# Mutating a minibinder against a CBS domain-containing protein

How can a small helical protein cover a greasy surface while also satisfying the charges around it? That is the problem posed by this site on a CBS domain-containing protein from Desulfobacterales. The target's helices display nonpolar and aromatic side chains, including L121, I125, Y150 and F154, alongside charged residues such as D122, R130 and K158. Burying the first group favors binding, while burying the second is costly unless they find polar partners.

Target sequence: MTIYAKDVMSTDFETIHENAPIEDAIDRILNGKVRKTGHRNISLIALDDYGQLAGVISMYDVLYHLRPDFLNYNFGAEADAFMWTGQLKGLVAALKGQKVNQLMSQNVMGASIDDHIMVILDKMIKNKYRRLPILENKRPVGVIYISDVYHHIFTTLK

Starting binder sequence: MSIAERYLELAARLAKRYDLSPEEASFLMQAIVEADGDPDAGEEAAEYFSRMSPEETERLWDDFRN

Folding the sequences together gives this model.
Amino acid sequence: MTIYAKDVMSTDFETIHENAPIEDAIDRILNGKVRKTGHRNISLIALDDYGQLAGVISMYDVLYHLRPDFLNYNFGAEADAFMWTGQLKGLVAALKGQKVNQLMSQNVMGASIDDHIMVILDKMIKNKYRRLPILENKRPVGVIYISDVYHHIFTTLK
Amino acid sequence: MSIAERYLELAARLAKRYDLSPEEASFLMQAIVEADGDPDAGEEAAEYFSRMSPEETERLWDDFRN
């Protein structure tokens, strides 16, 4: 039996406009709810004005953007929680006024809703994707999590 | 055979040998991927996951699927 992306994908993913303020994205990620599939909303799919995939934004992208200041800061390995908390607060505050498209991952390739699951898995392994947007006419219609692919396969094999 | 098929074949063979649950086989598959398909690393991972308690497996699965 042939299994396609649409058979394994989750449809309860969250989106945000690529021009939304970055603080809105941060709030949505930090306040993420556990979905029916058990997946936490730790990333958002960014959409352009046409509702098409523009990128993906996660807390990793925020921290990656802050990395250069982090490397130039000589606070040692022994920085206490108070100093670290204050420094992080200041770094995040510097992001106010910036938009999702300034921090998001833009080189995200999705896959087609009609792609065979083994094609999807091969792409995810080769590119080290834990999550992959699933598209129909360039619009996100689902997300595949590699853990769901594995679990589907190994449950079926038993 | 594609890279996904080769790694799945190794994972499936080891999962059967060590009588792994679907969750444990999923952990094994990811370990094989991270080891670039090394069969010795796969064997070591399969043995490790087969010895985990049900509670450890559940905690790891919750973390893994997020």

The binder has 66 residues. Its helices 1 and 2 lie against the target's helices, and helix 4 ends in a short tail that reaches the target's loops. All structures and binding effects described here are predicted by computation, not measured.

Every mutation is made in the binder. Each variant is compared with the parent sequence, meaning the best design so far, and its mutations are kept only if it becomes the new parent.

## M29→F

M29→F is predicted to bind far worse. In helix 2, the flexible methionine rests against target Y150 and F154. Phenylalanine is also nonpolar, but its rigid ring may be harder to accommodate. The variant yields no reliable model of the complex, so the cause remains uncertain.

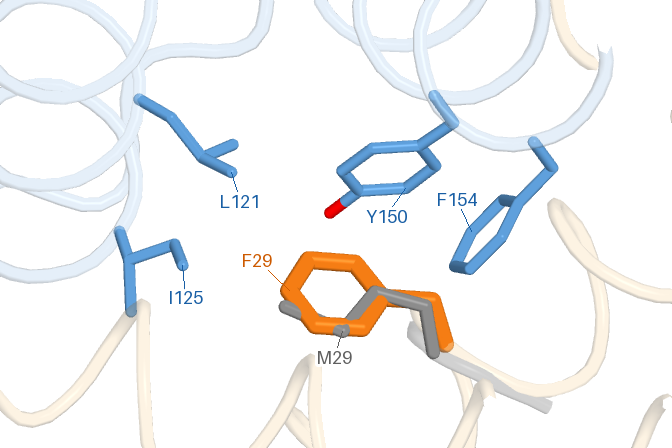
M29→F near target L121, I125, Y150 and F154, with the old side chain in gray, the new one in orange and target residues in blue. In every panel, a dashed line is a polar contact in that particular model; the text counts only contacts that most of the models share.

## A4→F, S26→V and R65→L

With A4→F, S26→V and R65→L, computed binding drops sharply. A4 in helix 1 sits against target L121 and D122, S26 in helix 2 touches target Y150, and the backbone of tail residue R65 hydrogen bonds to target H39. No dependable pose emerges. Crowding at position 4 is plausible, but any of the mutations could contribute.

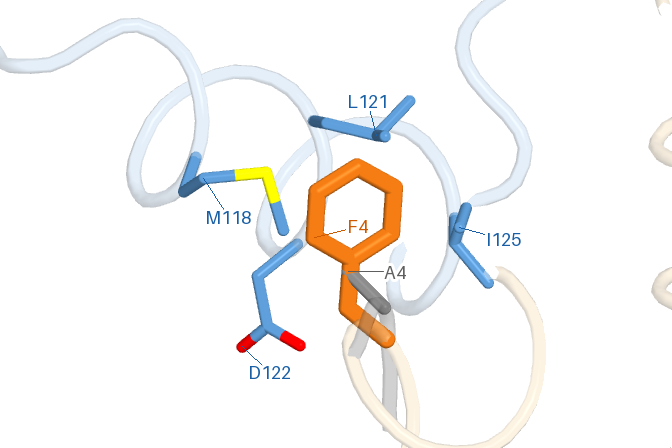
A4→F laid onto the parent's pose, with target M118, L121, D122 and I125.

## L8→F, D19→G and N66→D

Predicted binding is much weaker for L8→F, D19→G and N66→D together. L8 in helix 1 nestles among target M118, L121, I153 and F154. Loop residue D19 forms a salt bridge with target K158, and terminal N66 hydrogen bonds with target R40 and R131. The variant cannot be placed confidently, leaving the separate effects unresolved.

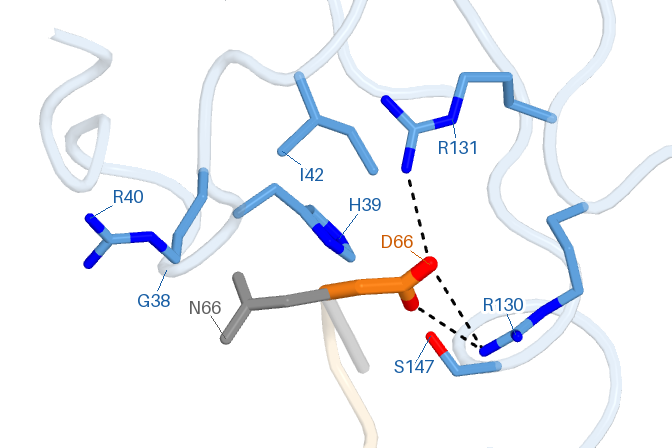
N66→D near target H39, R40, R130, R131 and S147.

## A25→Q

A25→Q is predicted to be very harmful. Both side chains contact target F154 from helix 2, but with glutamine, binder A11 loses that ring and binder D19 and L20 lose target K158. A new contact between binder V33 and target K128 does not compensate. The longer, polar side chain probably disturbs a close fit.

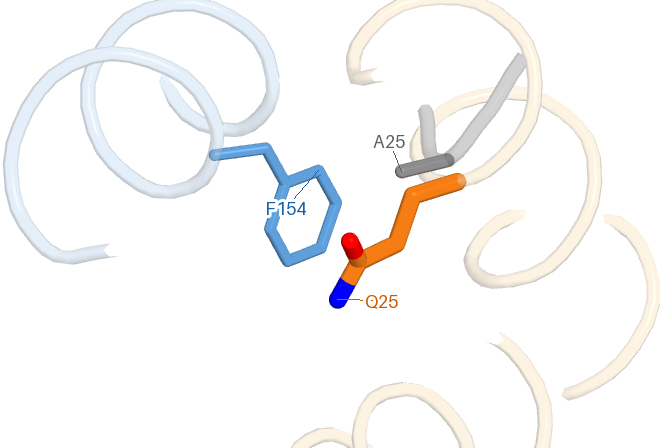
A25→Q beside target F154.

## A11→Y

Computed binding falls steeply with A11→Y. This helix 1 alanine also touches target F154, and the tyrosine variant has no credible pose. A likely explanation is that the space fits a methyl group much more easily than an aromatic ring.

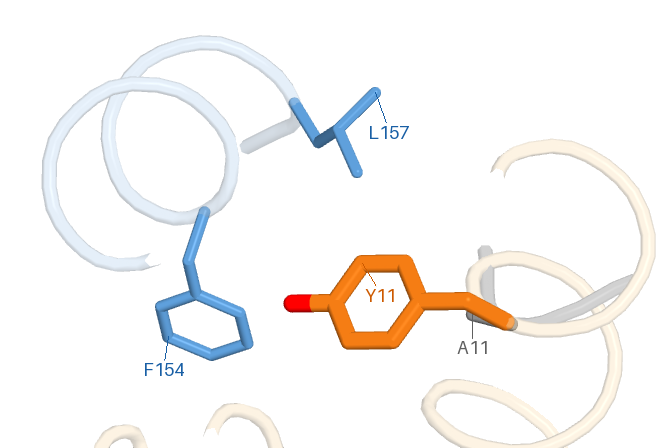
A11→Y near target F154 and L157.

## R65→L

On its own, R65→L is predicted to bind worse. Leucine leans on target H39, but the backbone hydrogen bond to that residue disappears. Binder W61 also leaves target S147, and binder D19 and L20 release target K158. Since leucine retains a backbone able to hydrogen bond, the loss suggests a shift in how the tail sits.

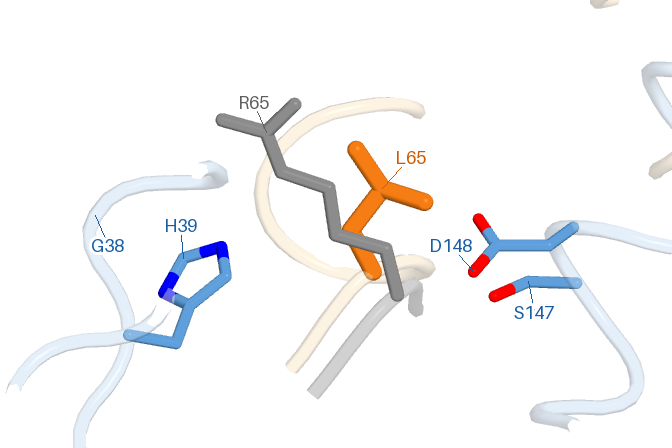
R65→L near target G38, H39, S147 and D148.

## N66→D

Predicted binding is stronger with N66→D alone. Aspartate preserves the asparagine's hydrogen bonds with target R40 and R131, and adds packing and a salt bridge with R40. A similar shape with a negative charge appears to suit these arginine-rich surroundings. The earlier triple variant therefore probably suffered from L8→F, D19→G or both. The parent sequence now carries D66.

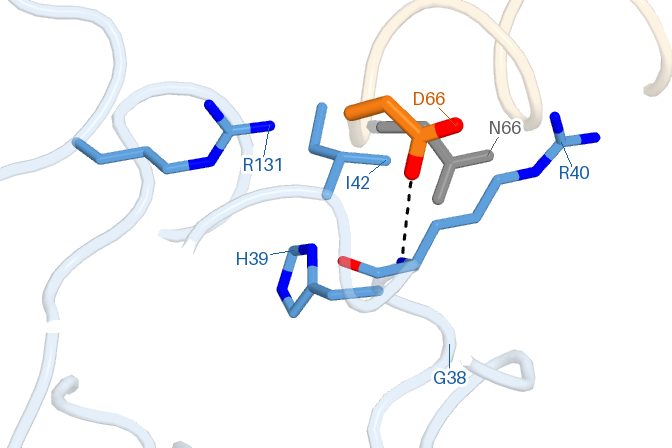
N66→D near target G38, H39, R40, I42 and R131.

## I3→V, A4→V and P22→L

The combination of I3→V, A4→V and P22→L is predicted to bind much worse. At the start of helix 1, I3 touches target K126, and the backbones of I3 and A4 hydrogen bond to target D122. P22 in helix 2 lies against target F154, T155 and K158. Valine is a relatively poor helix former, and proline often suits a helix's first turn, so either helix could be disturbed. There is no trustworthy pose to settle this.

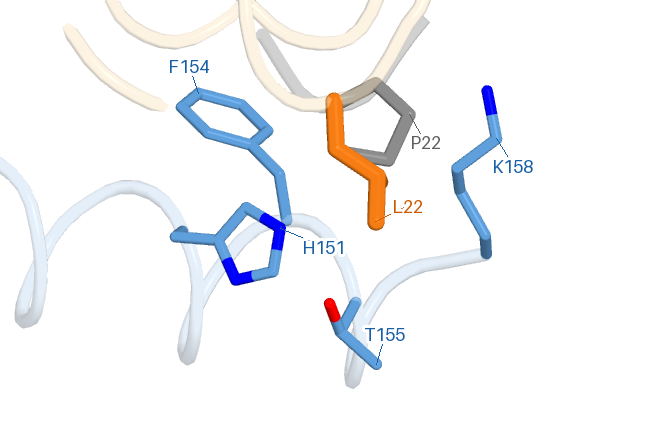
P22→L near target H151, F154, T155 and K158.

## Y7→W, A11→Q and P22→V

Y7→W, A11→Q and P22→V send computed binding far down. Y7 in helix 1 covers target I125, while A11 and P22 both meet target F154. Enlarging Y7 and A11 may overfill the interface, but the modelled placement is too uncertain to blame any one mutation.

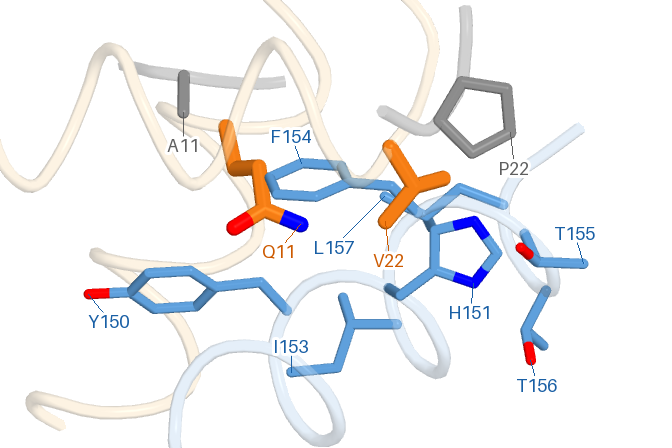
P22→V and A11→Q laid onto the parent's pose, near target Y150, H151, I153, F154, T155 and L157.

## F27→M, Q30→D and F49→Y

This variant, with F27→M, Q30→D and F49→Y, is predicted to bind better. Positions 27 in helix 2 and 49 in helix 3 have no persistent target contact before or after. In helix 2, D30 keeps the glutamine's hydrogen bond and packing with target Y150 and adds a salt bridge to target R130.

The binder's far end also gains contacts: D62 hydrogen bonds through its backbone to target H39, R65 touches target T37, and D66 pairs with target R35. Q30→D offers the most direct explanation, although its effect is not isolated. All three mutations enter the parent sequence.

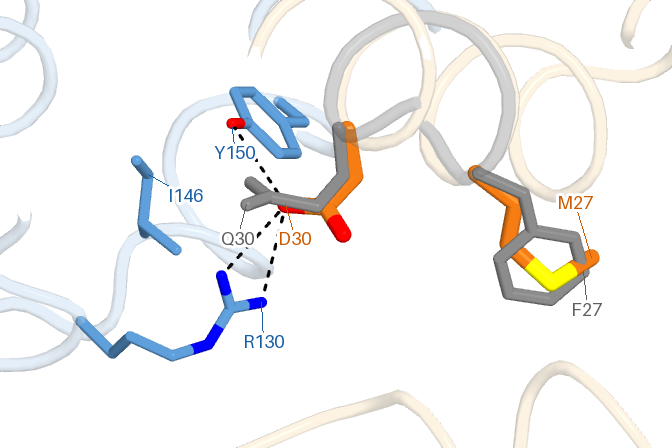
Q30→D and F27→M near target R130, I146 and Y150.

## S26→Q

Predicted binding becomes much weaker with S26→Q. Serine touches target Y150 and hydrogen bonds to the backbone of target H151. Glutamine does both and also packs against H151 and target F154. However, binder A11 and P22 lose F154, and P22 loses target T155. The larger residue seems to win its contacts by displacing its neighbors.

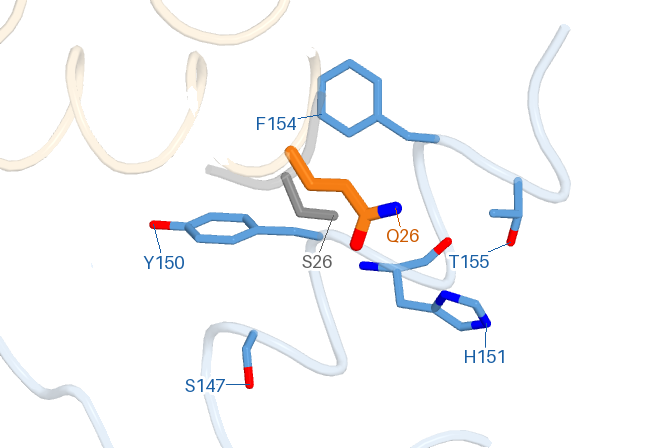
S26→Q near target S147, Y150, H151, F154 and T155.

## L20→E

L20→E is predicted to be severely harmful. This loop leucine hydrogen bonds to target K158 through its backbone. A glutamate near a lysine might seem attractive, yet no convincing complex results. The leucine side chain may help hold the binder's own loop in shape.

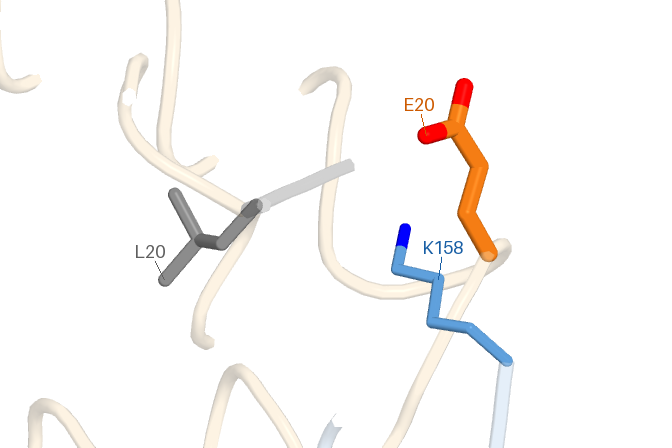
L20→E laid onto the parent's pose, beside target K158.

## M29→F in the current parent

This time M29→F is predicted to be harmless, with computed binding about unchanged. The ring keeps methionine's contacts with target Y150 and F154 and reaches target L121, while binder A11 loses F154. The contacts do not explain the contrast with the first attempt, though the sequence background differs. The parent keeps M29.

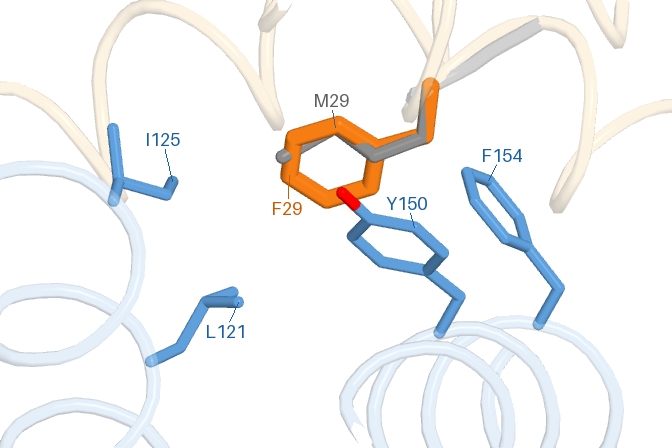
M29→F near target L121, I125, Y150 and F154.

## A4→D, A11→E and R65→N

Computed binding plunges with A4→D, A11→E and R65→N, and the pose is unreliable. One new carboxylate replaces an alanine beside target D122, inviting repulsion, and another replaces an alanine against nonpolar target F154. The tail also loses the arginine that touches target T37. These possible costs cannot be separated.

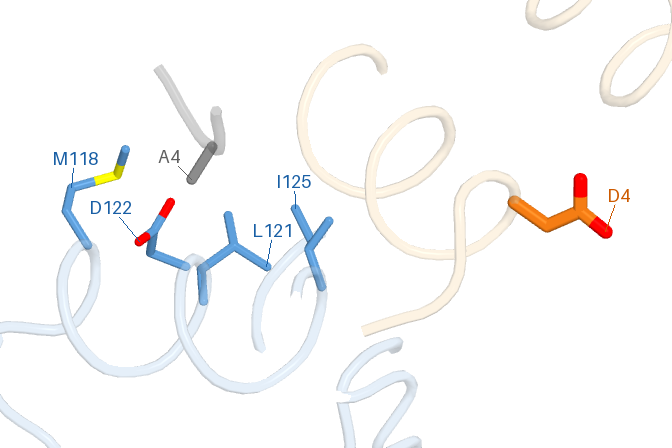
A4→D laid onto the parent's pose, with target M118, L121, D122 and I125.

## D30→K

D30→K is predicted to bind far worse. The salt bridge to target R130 and hydrogen bond to target Y150 vanish, and lysine only grazes Y150. Binder Y7 also loses target I125. Placing a positive charge near R130 probably turns attraction into repulsion.

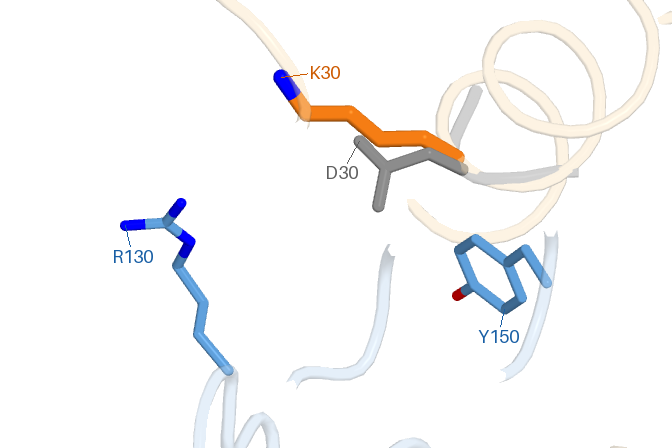
D30→K near target R130 and Y150.

## D19→Y, A25→S and E34→L

Together, D19→Y, A25→S and E34→L weaken predicted binding. D19 has only a marginal contact with target K158 in this parent, and tyrosine makes no lasting one. S25 still touches target F154. In helix 2, L34 gives up the glutamate's salt bridge to target R130, while binder D66 loses target R35 and T37. The lost charge pairs are plausible causes, but no mutation is tested alone.

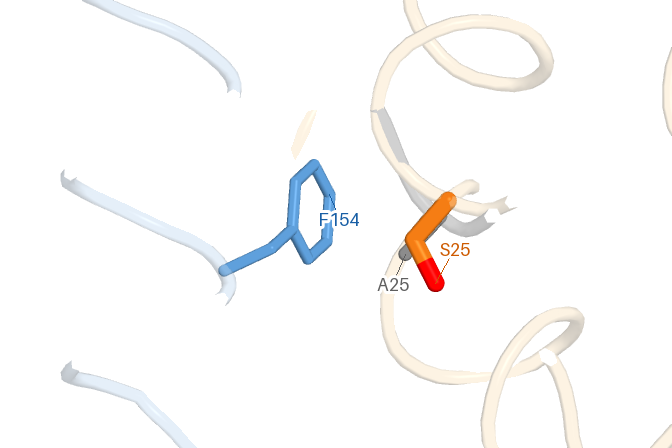
A25→S beside target F154.

## D19→M, R65→I and D66→N

Computed binding goes down with D19→M, R65→I and D66→N. M19 makes no sustained target contact, and I65 keeps the backbone hydrogen bond to target H39 but loses target T37. In this parent, D66 pairs with target R35, hydrogen bonds with target T37 and S147, and touches target H39 and Y145. N66 merely brushes target R40. This agrees with the earlier predicted benefit of aspartate, though the other mutations may contribute.

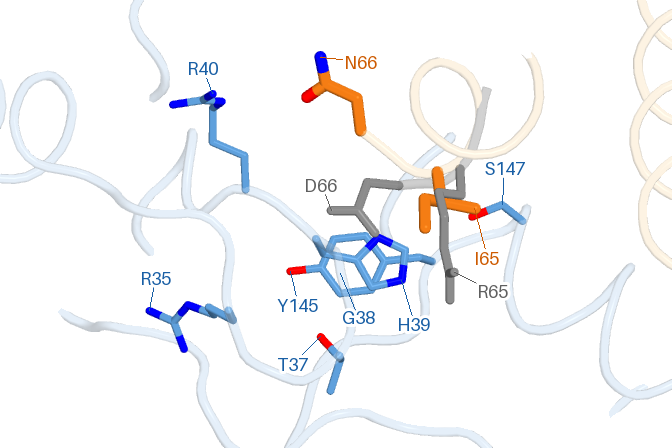
D66→N and R65→I near target R35, T37, H39, R40, Y145 and S147.

## I3→L, A25→I and D30→Q

Predicted binding is far weaker with I3→L, A25→I and D30→Q. L3 still contacts target I125 and K126 but loses the backbone hydrogen bond to target D122. I25 touches target F154 while binder A11 loses it, as with A25→Q. Q30 retains target Y150 but cannot form the salt bridge to target R130. Crowding and lost charge pairing may both matter.

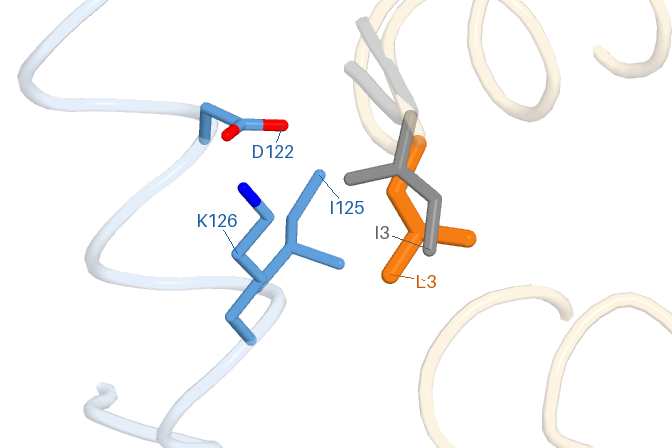
I3→L near target D122, I125 and K126.

## D30→L

D30→L is predicted to be strongly harmful. Leucine still packs against target Y150, but can neither hydrogen bond to it nor pair with target R130. Contacts also shift elsewhere, including a new salt bridge from binder D36 to target K128, without making up the loss. Nonpolar packing alone seems insufficient at position 30.

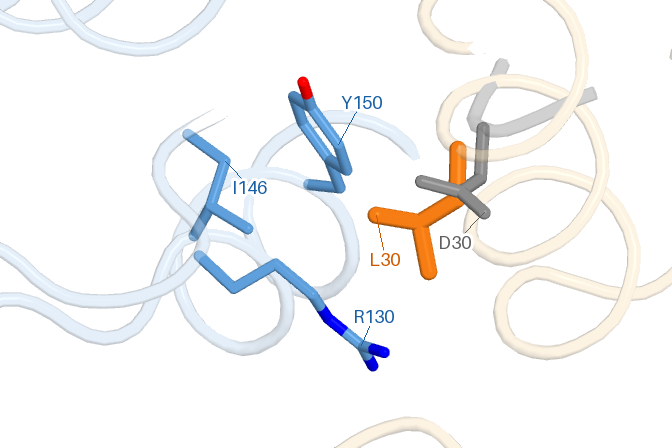
D30→L near target R130, I146 and Y150.

## The final design

The best design carries F27→M, Q30→D, F49→Y and N66→D. It is predicted to bind far better than the starting binder, with a confidently modelled interface.

Final binder sequence: MSIAERYLELAARLAKRYDLSPEEASMLMDAIVEADGDPDAGEEAAEYYSRMSPEETERLWDDFRD

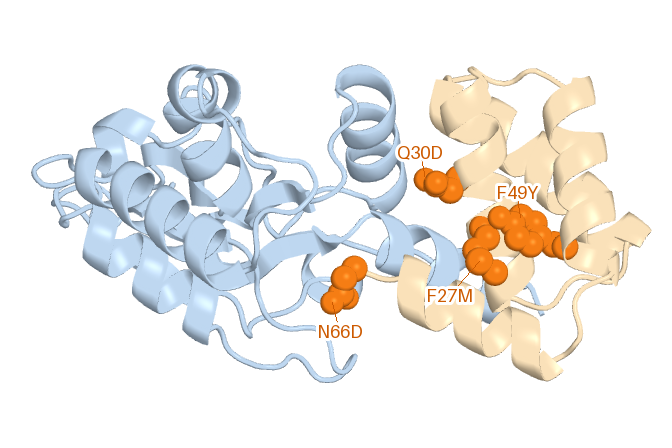
The final complex, with the target in pale blue, the binder in pale orange and side chains that differ from the start as orange spheres.

## What this target wants from a binder

The predictions favor a close-fitting nonpolar center. Binder L8 contacts target M118, L121, I153 and F154, while binder I3, Y7 and V33 cover target I125. Around target F154, the favored arrangement is alanine at binder positions 11 and 25, proline at 22, serine at 26 and methionine at 29, where phenylalanine is tolerated in one background. Binder W61 and F64 supply aromatic packing against target H151 and Y150, respectively.

At the edges, the predictions favor acidic residues facing target arginines: D30 and E34 toward R130, and D66 toward R35 or R40, depending on the background. They also favor keeping binder I3, A4, L20 and R65, whose backbones hydrogen bond to target D122, K158 and H39.

The changes to avoid, by these predictions, are bulky residues at binder positions 11, 25 and 26, lysine or leucine at 30, glutamate at 20 and leucine at 65. Here the predicted gains accompany added charge pairs that leave the existing packing intact.